Mutating a nanobody against an amidotransferase subunit

The starting design is a 122-residue nanobody modelled against a largely helical surface of its target, aspartyl/glutamyl-tRNA(Asn/Gln) amidotransferase subunit B from Thermodesulfobacteriota. All structures and binding effects here are computed, not measured.

Target sequence, possibly a single domain: MANWISTHLSPILRERNQTLGESCLSADRFAHLLTMLEKGVINAHGAKEVLLQLLEQNESPEKLVEKGHFRQVSNTTELEAIIDRVIADHPSDVEDFRKGNGKVLGFLMGLAMKASRGKANPKLLKETFTKRLA

Starting nanobody: QVQLQESGGGLVQAGGSLRLSCAASGTKFSIDNMGWYRQAPGKEREFVATISSSGYTDYADSVKGRFTISRDNAKNTVYLQMNSLKPEDTAVYYCAVLAYPLSDPDNPEFYWGQGTQVTVSS

Numbering is sequential along each chain, not by an antibody scheme. The binder's CDR3 loop lies against target Met109, Met113, Pro122, Lys123 and Lys126, while CDR2 covers target Phe107. Binder Glu44, Asp58 and Asp106 form salt bridges with target Arg117, Lys114 and Lys126, respectively. Each step mutates the working design, the best nanobody so far.

Step 1. What happens on mutating phenylalanine 110 to leucine in CDR3? Prediction: affinity is essentially unchanged, and phenylalanine stays. Both side chains rest against target Met113 and Gly118, which suggests that this contact does not need an aromatic ring.

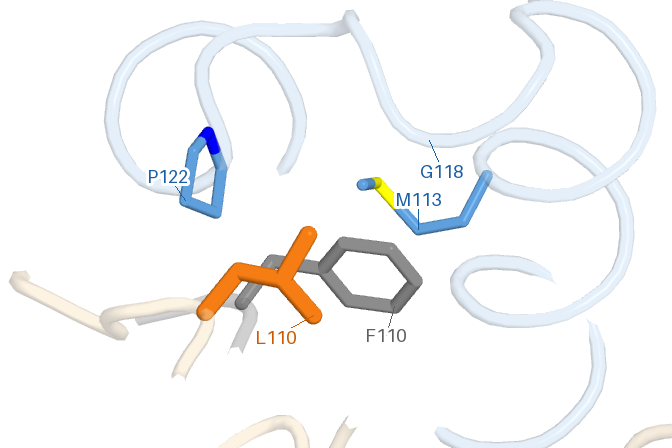
Phenylalanine 110 to leucine, with the old side chain gray, the new one orange, and target Met113, Gly118 and Pro122 blue. Throughout, dashed lines are the polar contacts of just the one model drawn; a bond that most other predictions lack is treated as absent in the text.

Step 2. What about asparagine 33 to isoleucine in CDR1, with phenylalanine 110 to tyrosine? Prediction: the pair comes out behind and is dropped. Isoleucine keeps the contact with target Gly110 and adds Gly106, while tyrosine holds target Met113 but loses Gly118. The added hydroxyl may fit poorly, though either mutation could be responsible.

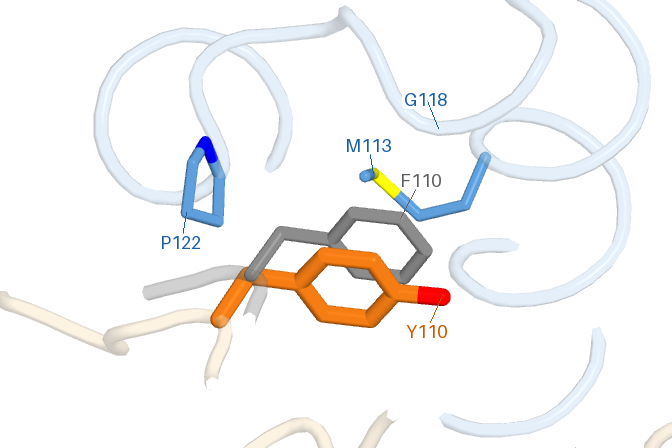
Phenylalanine 110 to tyrosine, beside target Met113, Gly118 and Pro122.

Step 3. How does asparagine 33 to aspartate fare? Prediction: it is expected to reduce affinity, so asparagine stays. The contact with target Gly110 survives, but binder Arg45 loses its hydrogen bond to target His45, and other packing falls away. A charge may be costly against this uncharged stretch of helix.

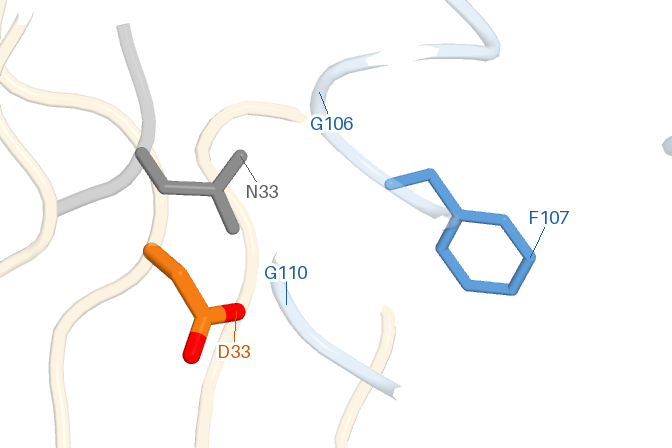
Asparagine 33 to aspartate, near target Gly106, Phe107 and Gly110.

Step 4. What follows from leucine 98 to serine and proline 105 to alanine, both in CDR3? Prediction: the effect is strongly negative, and neither is kept. Beforehand, leucine touches target Met109 and the proline backbone hydrogen-bonds to target Lys126. The mutant cannot be placed reliably, so lost hydrophobic packing and a looser loop are only possible explanations.

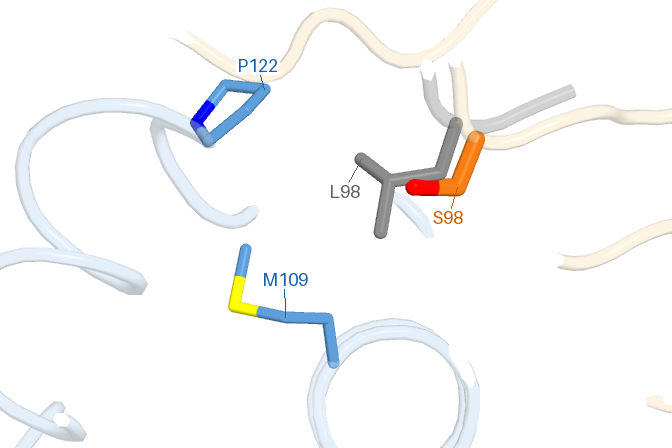
Leucine 98 to serine, with target Met109 and Pro122.

Step 5. What does asparagine 33 to leucine do? Prediction: it comes out level and is not adopted. Leucine meets target Gly110 as asparagine does, while contacts elsewhere come and go. The position seems to tolerate this neutral replacement better than charged aspartate.

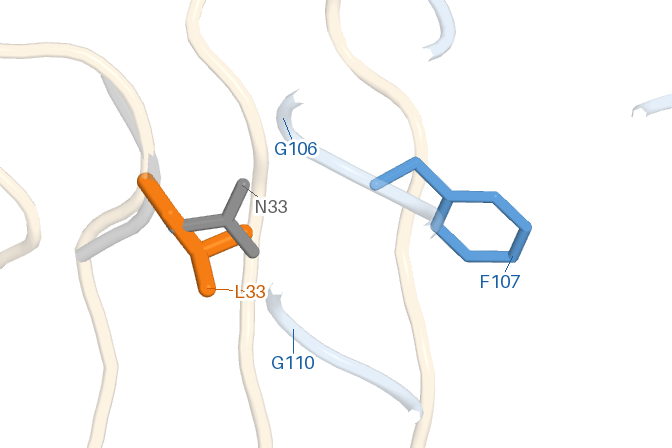
Asparagine 33 to leucine, near target Gly106, Phe107 and Gly110.

Step 6. What about one mutation in each CDR: aspartate 32 to glutamate, serine 54 to aspartate and aspartate 106 to glutamate? Prediction: the set comes out far behind and is discarded. Originally, binder Asp32 and Ser54 graze target Gly106 and Lys103, respectively, and binder Asp106 pairs with target Lys126. No dependable bound arrangement emerges afterward, leaving the cause unexplained.

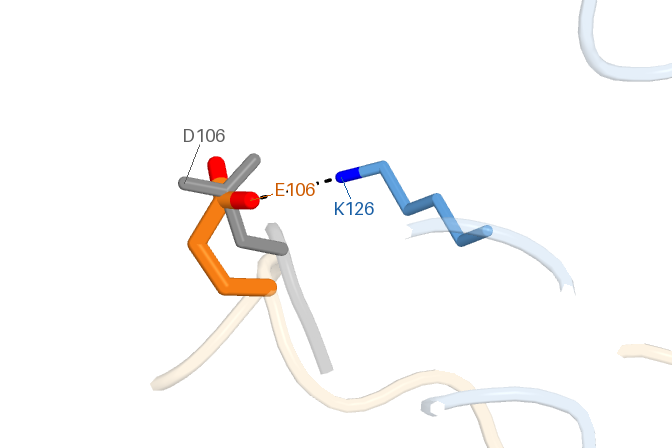
Aspartate 106 to glutamate, with target Lys126.

Step 7. How do tyrosine 56 to arginine in CDR2 and phenylalanine 110 to valine fare together? Prediction: they are expected to enhance affinity, and both enter the working design. Arginine preserves tyrosine's contact with target Phe107 and adds salt bridges to target Asp93 and Asp96. Its long, positively tipped side chain seems suited to a ring bordered by acids. Valine keeps target Met113 and trades Gly118 for Pro122, so it may also contribute.

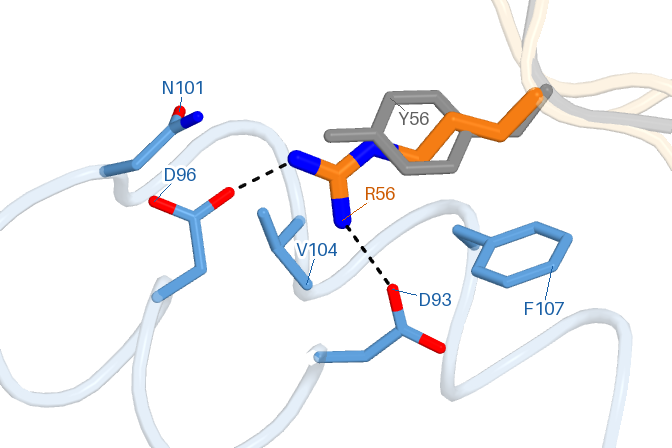
Tyrosine 56 to arginine, among target Asp93, Asp96, Val104 and Phe107.

Step 8. What is the effect of proline 108 to leucine in CDR3? Prediction: it is positive, and leucine is carried forward. Packing against target Pro122 and Lys126 persists, and a backbone hydrogen bond forms with target Lys123, plausibly because leucine has the amide hydrogen that proline lacks. Target Lys126 also switches its salt bridge from binder Asp106 to Asp32.

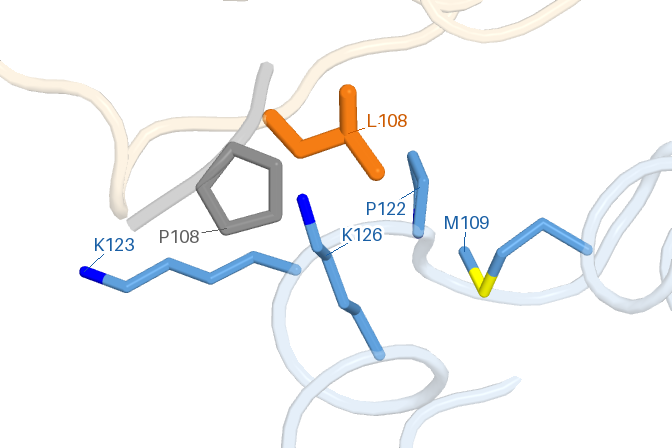
Proline 108 to leucine, beside target Pro122, Lys123 and Lys126.

Step 9. What comes of aspartate 32 to glutamate with leucine 108 to methionine? Prediction: affinity hardly moves, and the working design stands. Methionine reproduces leucine's packing and backbone bond. Glutamate loses the salt bridge to target Lys126, perhaps offset by a regained hydrogen bond between that lysine and the backbone of binder Pro105.

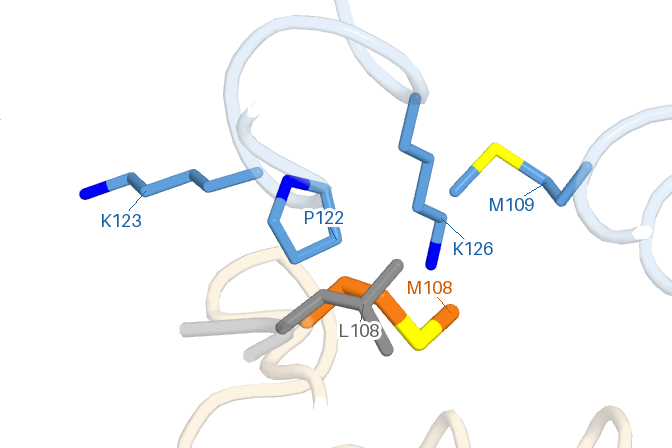
Leucine 108 to methionine, beside target Pro122, Lys123 and Lys126.

Step 10. What about phenylalanine 29 to glycine in CDR1, serine 52 to glycine in CDR2 and glutamate 109 to aspartate in CDR3? Prediction: the trio comes out ahead and joins the working design. The shorter aspartate hydrogen-bonds to target Asn43, which glutamate only brushes. Binder position 52 draws back from target Phe107, and binder position 29 has no lasting contact either way. Binder Tyr100 also gains a hydrogen bond to target Lys126. The new bonds may help, but no mutation can be credited alone.

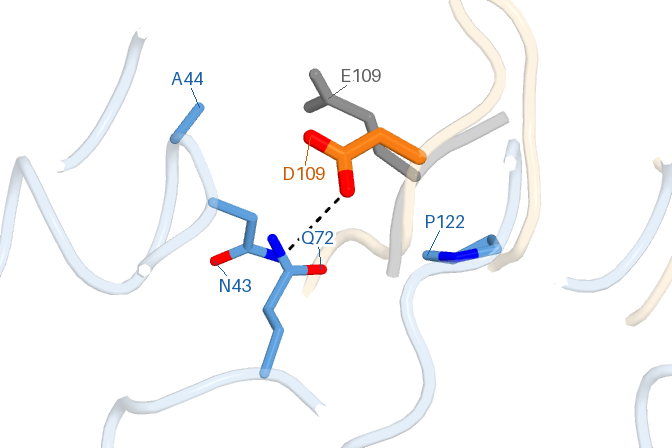
Glutamate 109 to aspartate, near target Asn43, Ala44, Gln72 and Pro122.

Step 11. How does leucine 98 to histidine compare? Prediction: it comes out behind, so leucine stays. Leucine touches target Met109, Met113 and Pro122, whereas histidine keeps only Met113 of these and adds target Gly110. A polar ring probably matches this hydrophobic patch less well.

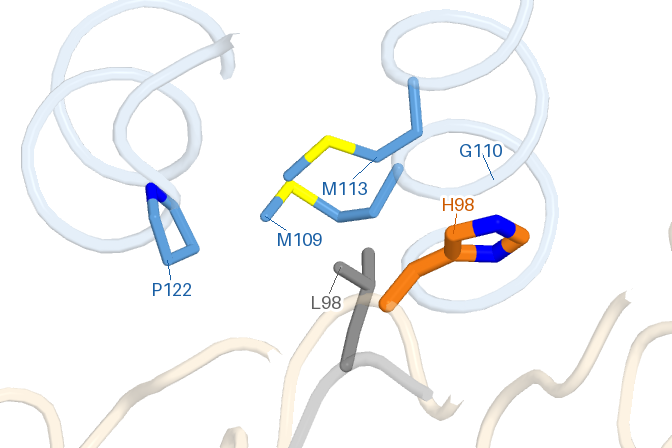
Leucine 98 to histidine, among target Met109, Gly110, Met113 and Pro122.

Step 12. What if CDR2 takes threonine 50 to leucine, arginine 56 to glutamate and threonine 57 to lysine? Prediction: the set is expected to reduce affinity sharply and is rejected. Leucine packs more fully than threonine against target Phe107, Gly110 and Leu111, and binder position 57 remains peripheral. Glutamate forfeits the salt bridges to target Asp93 and Asp96. Repulsion from those acids is a likely cause, though it is not isolated.

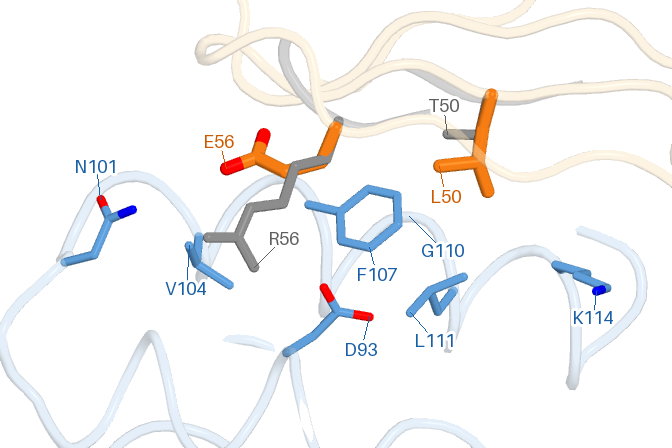
Arginine 56 to glutamate and threonine 50 to leucine, with target Asp93, Phe107, Gly110 and Leu111.

Step 13. What results from glycine 52 to phenylalanine with asparagine 107 to valine in CDR3? Prediction: the effect is strongly negative, and both are dropped. The ring presses against target Phe107 and Gly110 where glycine makes little contact, and valine loses asparagine's faint touch on target Lys123. The nanobody shifts, losing its Asp32 salt bridge and Asn33 hydrogen bond, possibly because the ring needs too much room.

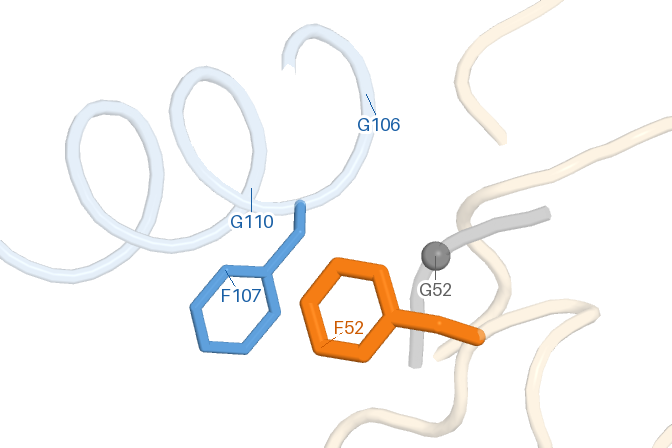
Glycine 52 to phenylalanine, near target Gly106, Phe107 and Gly110.

Step 14. How do arginine 56 to asparagine, leucine 108 to valine and aspartate 109 to serine fare? Prediction: they come out behind and are not kept. Asparagine hydrogen-bonds to target Asp93 in place of arginine's salt bridges, valine loses target Lys123, and serine gives up the bond to target Asn43. Any of these losses could matter.

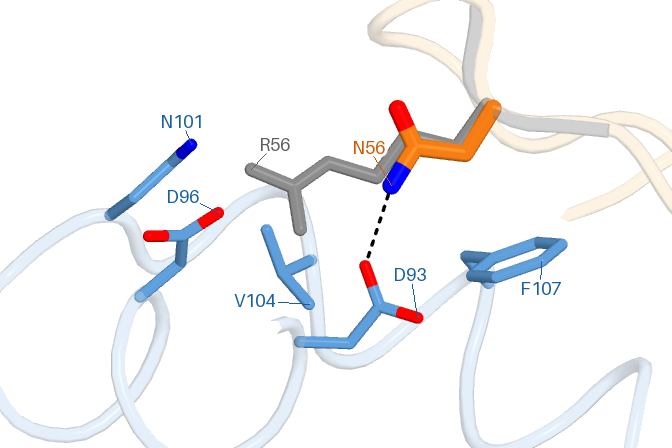
Arginine 56 to asparagine, among target Asp93, Asp96, Val104 and Phe107.

Step 15. What does threonine 57 to aspartate do? Prediction: the effect is neutral, and threonine stays. Either residue only skims target Phe107, which may be why the added charge matters little.

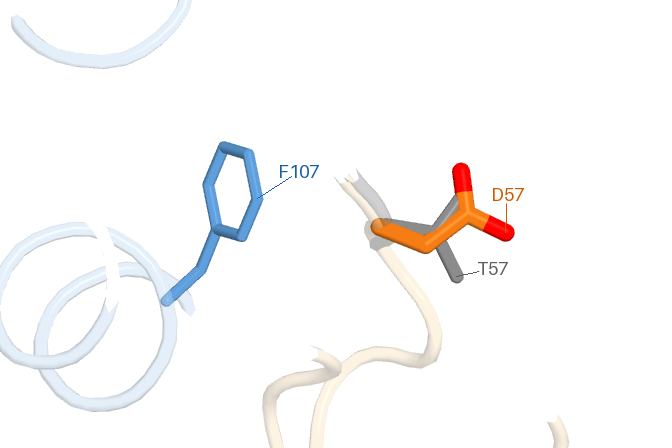
Threonine 57 to aspartate, near target Phe107.

Step 16. What about aspartate 109 to glutamate with valine 110 to asparagine? Prediction: the pair is expected to reduce affinity and is set aside. Both positions lose their hydrogen bonds to target Asn43. Asparagine bonds to the backbone of target Ala120 but leaves target Met113, and the new bond apparently fails to repay the losses.

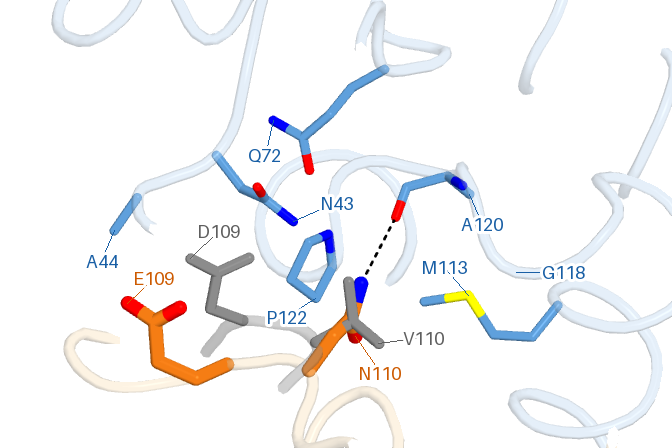
Valine 110 to asparagine and aspartate 109 to glutamate, with target Asn43, Met113, Ala120 and Pro122.

Step 17. What happens with aspartate 106 to serine? Prediction: it comes out even, and aspartate remains. Binder Asp106 no longer pairs with target Lys126 and, like serine, merely grazes target Lys123, so there seems little to lose.

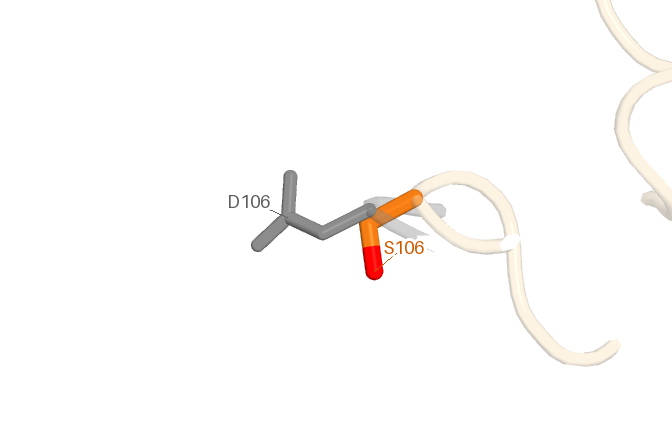
Aspartate 106 to serine, with no target residue close enough to draw.

The best design overall is the one from step 10, which comes out far ahead of the start in the prediction and has a confidently modelled interface. It carries phenylalanine 29 to glycine, serine 52 to glycine, tyrosine 56 to arginine, proline 108 to leucine, glutamate 109 to aspartate and phenylalanine 110 to valine.

Final nanobody: QVQLQESGGGLVQAGGSLRLSCAASGTKGSIDNMGWYRQAPGKEREFVATIGSSGRTDYADSVKGRFTISRDNAKNTVYLQMNSLKPEDTAVYYCAVLAYPLSDPDNLDVYWGQGTQVTVSS

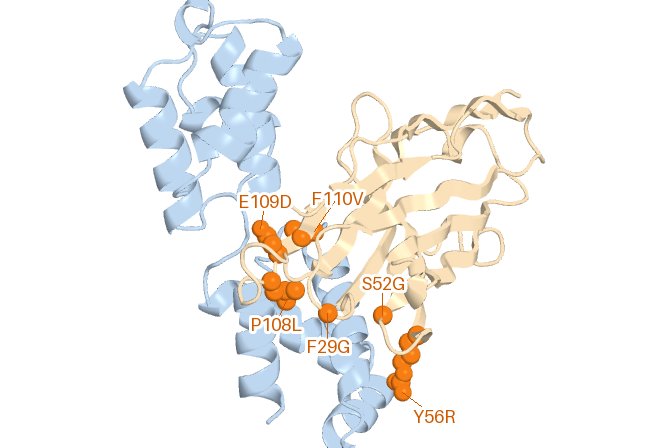
The final complex, with the target pale blue, the binder pale orange and side chains that differ from the start as orange spheres.

What does this target want from a binder? The predictions favor nonpolar side chains at binder positions 98 and 110, here leucine and valine, over the patch formed by target Met109, Met113 and Pro122. At binder position 108 they favor leucine over proline, with methionine apparently tolerated.

Around that patch, they favor complementary charges and hydrogen bonds. Binder Arg56 covers target Phe107 while reaching target Asp93 and Asp96. Binder Asp32, Glu44 and Asp58 pair with target Lys126, Arg117 and Lys114, respectively, and binder Asp109 bonds to target Asn43. The binder's framework adds contacts through Tyr37, Phe47 and Trp112.

In the binder, the predictions disfavor aspartate at 33 and histidine at 98. With less certainty, because the mutations come in combinations, they also argue against serine at 98, an acid at 56, a bulky ring at 52 and a polar side chain at 110.